User: How does this starting antibody Fv sit on its target, a tetrapyrrole methylase domain-containing protein from Actinomycetes?

Target, possibly a single domain: MLVGAPLGNVADASPRLRDTLTTADIVAAEDTRRLTRLARDLGIHIAGRIVSYFEGNEERRTPDLVDALREGASVALITDGGMPSVSDPGYRLVRAALDAGVPVTAAPAPAP

Starting design: VH: EVQLVESGGGLIQPGGSLRLSCAASGLTSSSILSSWVRQAPGKGLEWVSVLWLRREEQYAGSVKGRFTISRDNSKNTLYLQMNSLRAEDTAVYYCARQPFRPNEEVWGQGTTVTVSS VL: DIQMTQSPSSLSASVGDRVTITCRASQSDIIQINWYQQKPGKAPKLLIYAIPNLYSGVPSRFSGSGSGTDFTLTISSLQPEDFATYYCQQSDSDFEYTFGPGTKVDIK

The two are predicted to dock like this:
């Protein structure tokens, strides 16, 4: 399963985002430094593999992440600004996952 | 119960070539991080190469351009092709594999490569 | 390239002692730190992955902590089977790894 989520800030982090970060097998992050800072500020520990996923490496990393998804790995895609637009690296992964028949979901916005 | 068995080590002259094999037995996932780590006599551990699945390869600077990692999924075997061998490549070479979860790591017993005149 | 150092290079300790081994990185942008144990003639064994996570089957007397450039492995009460060499290892998001030089723990 692929779960997309915005990086966001500490105050807006949902229970689902916290659960996703602590349980995902692979965490693909556009900005791995901001991800590790957020995890520290949330007081959580990411046990899965942290890999960078951005415009510079998306083409080479997408096939391997899709292969992991097809074999049952959970992947969290963590972006700076939510679900990616068509030009963003995260969109390529979401599209490829959908084309491979992998369930794709987004972490919900904080409830009012 | 995954087990890894390395083979292909031996004595070789400088400038020679060897290919190490790491055969996996037991149920394995194709979504794994595969690596070669070496240890010279009396020295610490040195990573040599990493392969993520079948596509992304990384190499230590000391071996880049001379060594090539590869995998044959039909044989469940990881390879290290070592060319232009030097005396400083003398070491025990271990293979390691990790399924997509990092807490399921497996190592082989090691195979010895000696590069000497 | 990230360089790792370890301190001390060796130590002697008695069964029941608390042992602390430090690992220092040359840069502060470390993504994940692992700790390995190795006995002579054997392959390394993973103890701590992506600190502070304890590897499956590893006793709870082992713990890892640290951030930035400074990381520690602690053995709260040293046991006879813990006499070995310990390595820290950094991994980054591009699968480039660096091992520290190792710390040998000997019986006193």

Reply: All structures and binding effects here come from computation, not measurement. Numbering is sequential along each chain; binder residues carry VH or VL, and unlabelled residues are the target's.

The Fv straddles the strand from Arg49 to Ser52, with VH Trp52 and VL Phe95 against Val51. CDR-H2 follows a charged helix bearing Arg60, Arg61, Asp64 and Asp67, while CDR-H3 reaches Asp25 and CDR-L2 meets the His45 loop. This design is our initial reference.

User: What happens with VH S31D and E56K?

Reply: Predicted binding is weaker. VH Glu56 forms salt bridges with Arg60 and Arg61, which lysine only grazes, while VH position 31 has no stable contact either way. Placing a positive charge beside these arginines is the likely problem, though the substitutions are not separated.

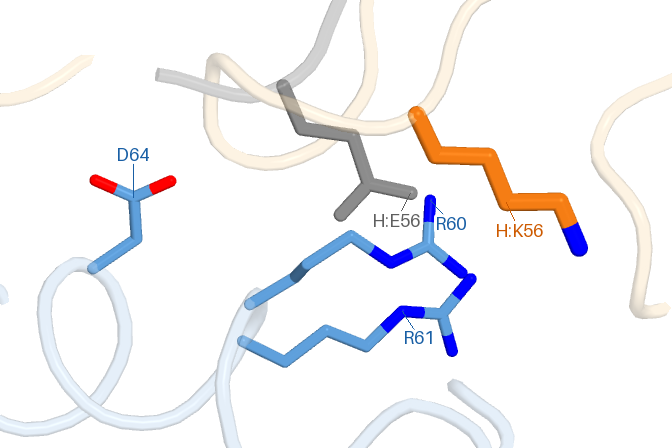
VH E56K near Arg60, Arg61 and Asp64, with the old side chain gray, the new one orange and target residues blue. Only one of the repeated predictions is pictured each time, with dashes for its possible hydrogen bonds; the text follows the consensus of the predictions, so the two can differ.

User: What about VH E56D with R101G?

Reply: The pair is predicted to be harmless, but gains nothing. The shorter acid still pairs with Arg60 and Arg61. Glycine in CDR-H3 gives up packing and a salt bridge with Asp25, suggesting that this link is dispensable here.

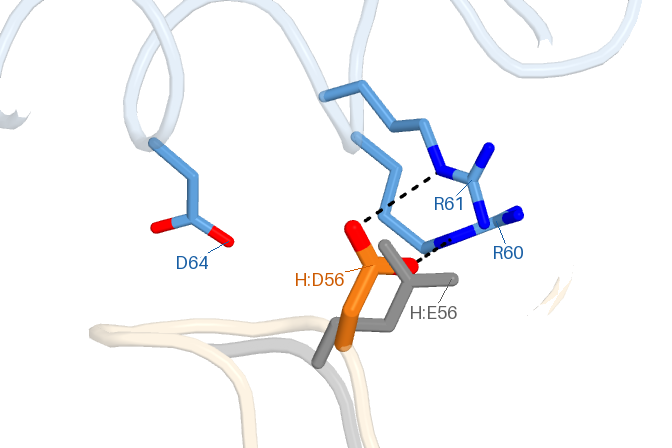
VH E56D beside Arg60, Arg61 and Asp64.

User: And VH F100G with VL Q32E?

Reply: This mutant is predicted to bind worse. VH Phe100 rests on Asp25 and Ala73, while VL Gln32 lies against Ile50 and hydrogen-bonds to the Gly48 backbone. Neither replacement holds a contact. Glycine has no side chain to pack and glutamate lacks glutamine's hydrogen-bond donor, so either could be responsible.

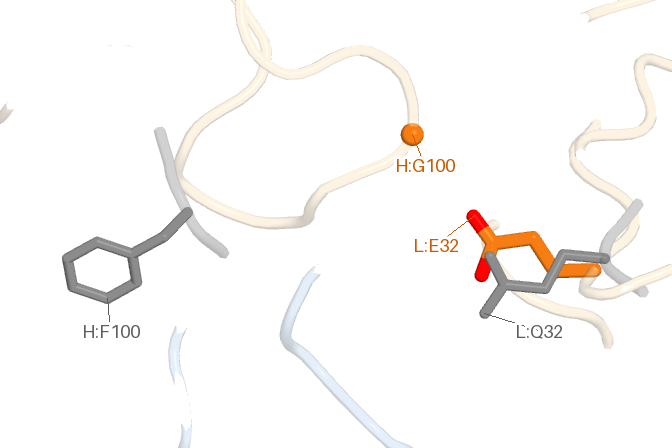
VH F100G and VL Q32E, with the old binder laid onto the new pose.

User: How do VH S30P and VL D29P fare?

Reply: Predicted binding is about the same. VH Ser30 in CDR-H1 loses its hydrogen bond to Glu71, and VL Asp29 in CDR-L1 its salt bridge to Arg33. Each proline rests against the same partner, so these polar bonds may add little over simple packing.

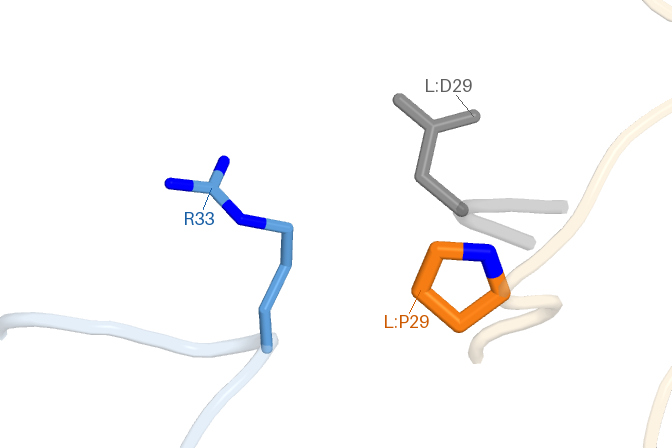
VL D29P beside Arg33.

User: What do VH R55F and VL Y97Q do?

Reply: They are computed to be neutral. Phenylalanine keeps the arginine's packing on Pro63 and Asp64 but cannot form its salt bridges to Asp64 and Asp67. VL position 97 loses a faint touch on Arg49. New contacts, including a hydrogen bond from VL Ser91 to Arg49, may compensate.

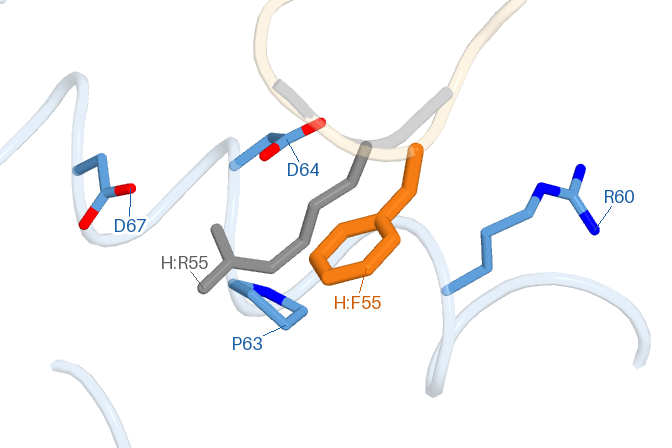
VH R55F with Arg60, Pro63, Asp64 and Asp67.

User: And VL Q32M with F95E?

Reply: The combination is predicted to be harmful. Methionine still covers Ile50 but drops the hydrogen bond to Gly48, and glutamate in CDR-L3 abandons the ring's contact with Val51. A charged group is a poor partner for valine, although either loss could explain the result.

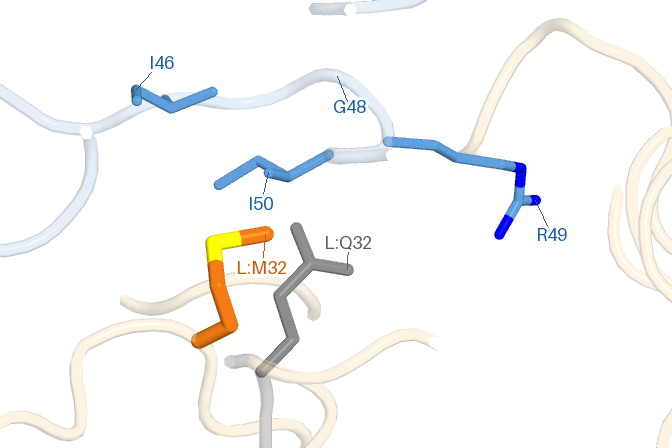
VL Q32M among Ile46, Gly48, Arg49 and Ile50.

User: What about VH S30L with VL N53Y?

Reply: Predicted binding is stronger, and this mutant becomes the reference. Leucine trades serine's hydrogen bond to Glu71 for packing along Asp67 and Glu71. In CDR-L2, asparagine only brushes Ile46 and Ala47, whereas tyrosine lies against His45 and Ala47 and hydrogen-bonds to the His45 backbone. Both larger side chains plausibly fill unused space, but neither can be credited alone.

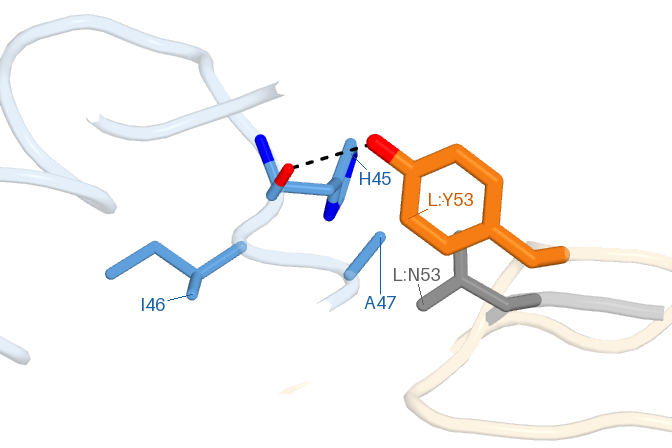
VL N53Y beside His45, Ile46 and Ala47.

User: How do VH L30R and R54G compare with that reference?

Reply: Predicted binding hardly moves. At VH position 30, a backbone hydrogen bond to Glu71 replaces leucine's packing. Glycine removes the contacts of VH Arg54, including salt bridges to Asp67 and Glu71. The contacts do not readily explain why this costs so little.

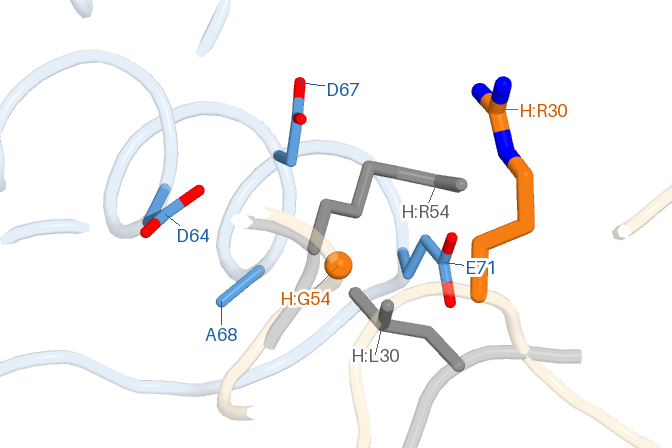
VH L30R and R54G with Asp64, Asp67, Ala68 and Glu71.

User: What happens with VH F100L and VL S93G?

Reply: They are predicted to be harmless. Leucine keeps the ring's contact with Ala73 but not those with Asp25 and Gly72. Glycine exchanges serine's packing on Thr32, Ile50 and Val51 for backbone hydrogen bonds with Ser52 and Arg61, so the main chain may make up for the missing side chain.

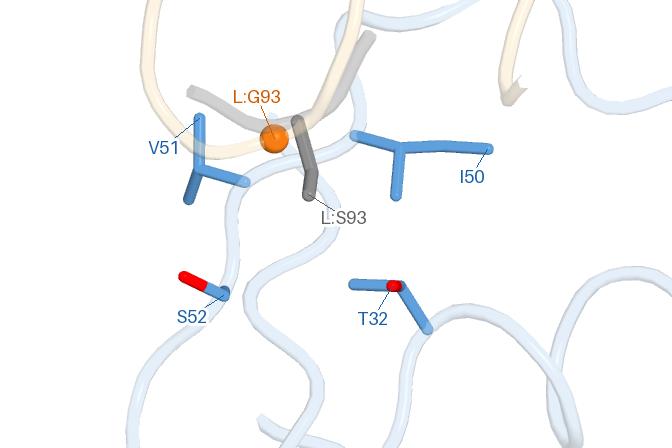
VL S93G near Thr32, Ile50, Val51 and Ser52.

User: And VL Y49I with F95G?

Reply: This mutant is predicted to bind far worse. VL Tyr49, in the framework, only skims Ala47, while VL Phe95 sits against Val51; both contacts disappear, as do some VH contacts with the helix. Losing the ring over Val51 seems the likelier cause, though the framework substitution may contribute.

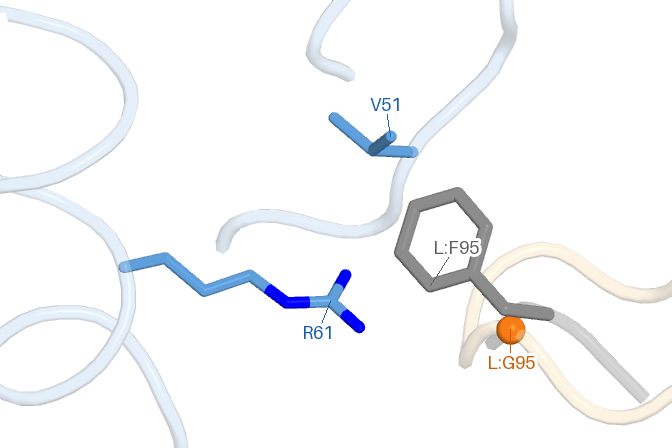
VL F95G beside Val51 and Arg61.

User: What about VH L30I with VL F95Y?

Reply: Predicted binding matches the reference. Isoleucine retains Glu71 but lets go of Asp67. Tyrosine covers Val51 as phenylalanine does, and together with the glutamate and glycine mutants, this suggests that an aromatic ring suits VL position 95.

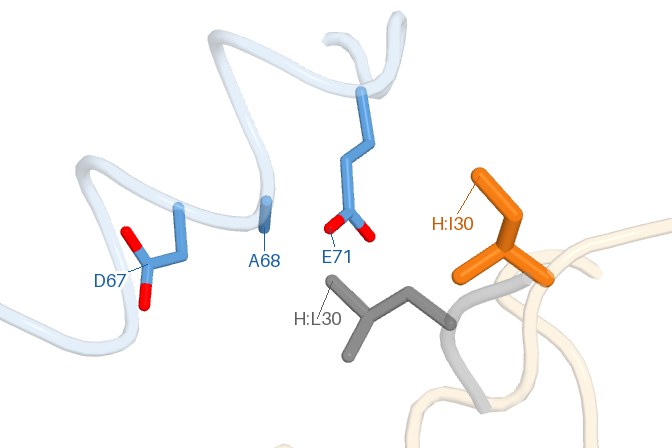
VH L30I near Asp67, Ala68 and Glu71.

User: How do VH I32H and L33S fare?

Reply: The pair is computed to be neutral. In the reference both CDR-H1 side chains touch Arg49, and VH Ile32 also meets Ile26; neither replacement stays in contact. New hydrogen bonds from VH Ser31 to Glu71 may offset the lost packing.

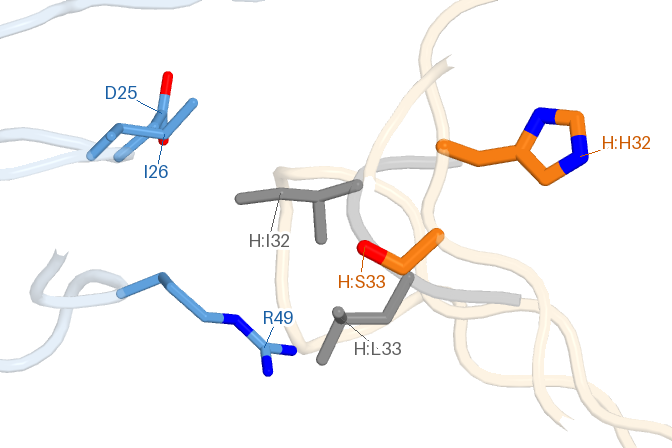
VH I32H and L33S with Asp25, Ile26 and Arg49.

User: And VH L53V with VL Y97F?

Reply: These substitutions are computed to be favorable, and both join the reference. Valine keeps leucine's contact with Asp64 but not Ala68, while VL position 97 only grazes Arg49 with or without its hydroxyl. Nearby, VH Glu56 gains packing on Arg61 but also nears the like-charged Asp64. CDR-H2 may settle differently, yet the contacts give no clear explanation.

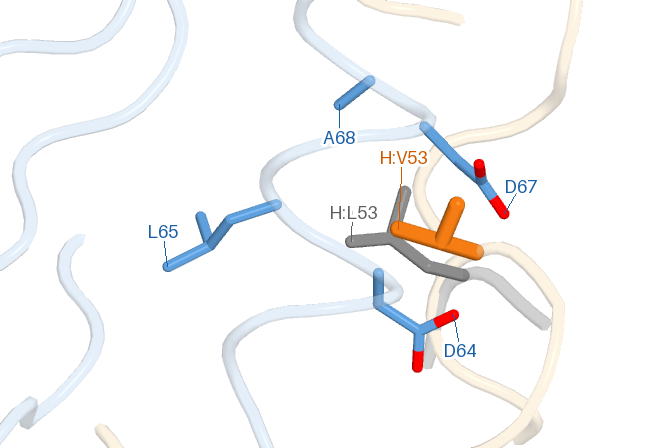
VH L53V with Asp64, Leu65, Asp67 and Ala68.

User: What do VH Q98E and F100K do?

Reply: They leave predicted binding about level. Glutamate turns a hydrogen bond with Arg49 into a salt bridge. Lysine keeps the ring's contacts with Gly72 and Ala73, presumably through its hydrocarbon stem, but loses those with Asp25 and Glu71.

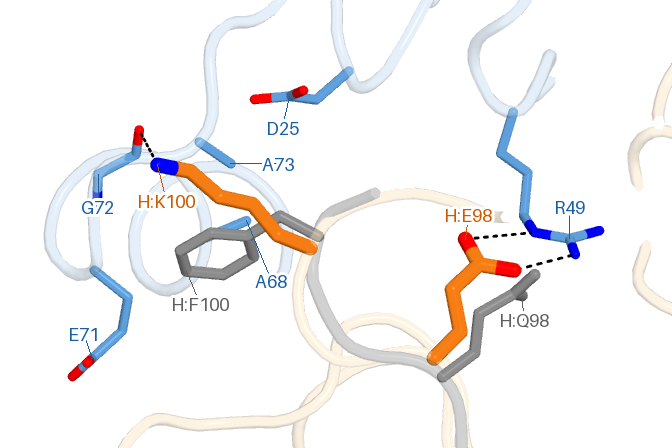
VH F100K and Q98E near Asp25, Arg49, Glu71, Gly72 and Ala73.

User: What if VH Q98E comes with VH E57R instead?

Reply: The computed effect is again neutral. The salt bridge to Arg49 reappears, and VH position 57 has no lasting contact with either charge. Pairing a charge with Arg49 seems to offer little over the hydrogen bond, perhaps because charged groups pay more to shed water.

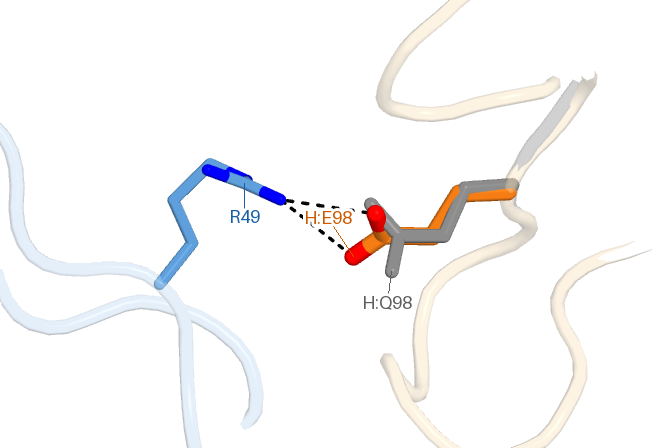
VH Q98E beside Arg49.

User: How about VH R54K with Q58N?

Reply: This mutant is predicted to bind about equally well. Lysine reproduces arginine's packing and salt bridge with Asp67, and the backbone hydrogen bond to Asp64 persists, as fits a swap between long, positive side chains. Neither amide at VH position 58 engages the target.

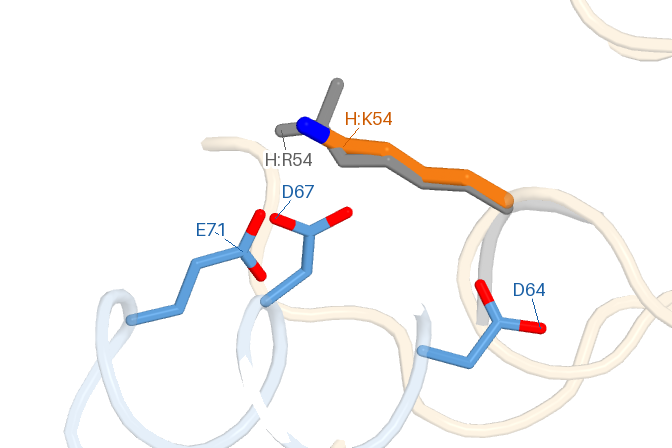
VH R54K with Asp64, Asp67 and Glu71.

User: And VH F100K with R101K?

Reply: Together they are predicted to be harmless. VH Lys101 preserves the salt bridge to Asp25, while VH Lys100 keeps only Ala73 from the ring's broader footprint. With leucine also tolerated, VH position 100 apparently need not be aromatic.

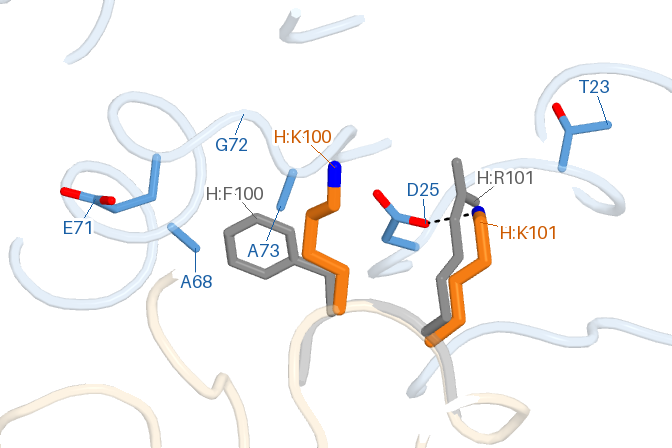
VH F100K and R101K near Asp25, Glu71, Gly72 and Ala73.

User: What happens with VL S91R and D94W?

Reply: The pair is computed to be unfavorable. VL Ser91 only brushes Arg49, and arginine puts a like charge beside it. VL Asp94 hydrogen-bonds to Ser52 and forms a salt bridge with Arg61, whereas tryptophan makes only glancing contacts. Repulsion, lost polar bonds or both could account for this.

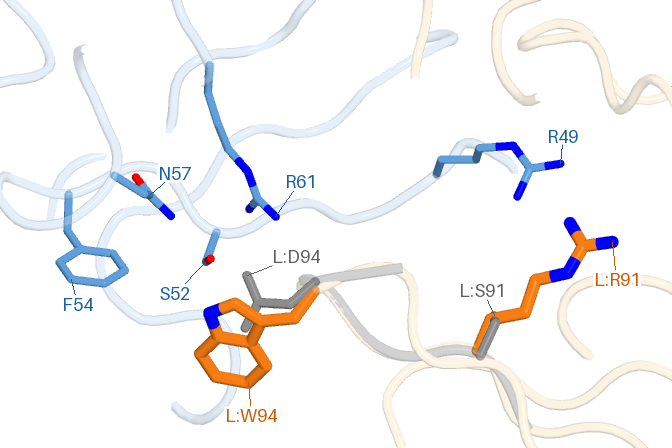
VL D94W and S91R with Arg49, Ser52, Phe54, Asn57 and Arg61.

User: Which design comes out best overall?

Reply: The reference carrying VH S30L and L53V with VL N53Y and Y97F. It is predicted to bind far better than the starting design, and its interface is modelled with confidence.

Final design: VH: EVQLVESGGGLIQPGGSLRLSCAASGLTSLSILSSWVRQAPGKGLEWVSVLWVRREEQYAGSVKGRFTISRDNSKNTLYLQMNSLRAEDTAVYYCARQPFRPNEEVWGQGTTVTVSS VL: DIQMTQSPSSLSASVGDRVTITCRASQSDIIQINWYQQKPGKAPKLLIYAIPYLYSGVPSRFSGSGSGTDFTLTISSLQPEDFATYYCQQSDSDFEFTFGPGTKVDIK

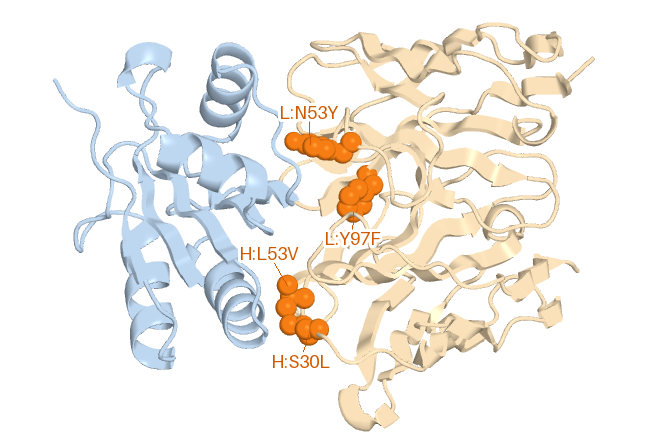
The whole final complex, with the target pale blue, the binder pale orange and side chains that differ from the start as orange spheres.

User: So what does this target want from a binder?

Reply: The predictions favor cover for the exposed strand and acids facing the helix's arginines, though paired substitutions make each assignment an inference. That means phenylalanine or tyrosine at VL position 95 over Val51, which the unvaried VH Trp52 also contacts, and VL Gln32 bonding to the backbone at Gly48. Glutamate or aspartate suits VH position 56 opposite Arg60 and Arg61, with VL Asp94 also engaging Arg61.

Around this core, the predictions favor VH Leu30 together with VL Tyr53, which extend packing onto the helix and the His45 loop, and VH Val53 together with VL Phe97. The salt bridges from VH positions 54, 55 and 101 to the target's acids look more negotiable.

The things to avoid are positive charge at VH position 56 or VL position 91, glycine or an acid at VL position 95, and replacements that break the polar bonds of VL Gln32 or VL Asp94. VH position 100 accepts leucine or lysine, but glycine there remains suspect, as does isoleucine in place of the framework's VL Tyr49.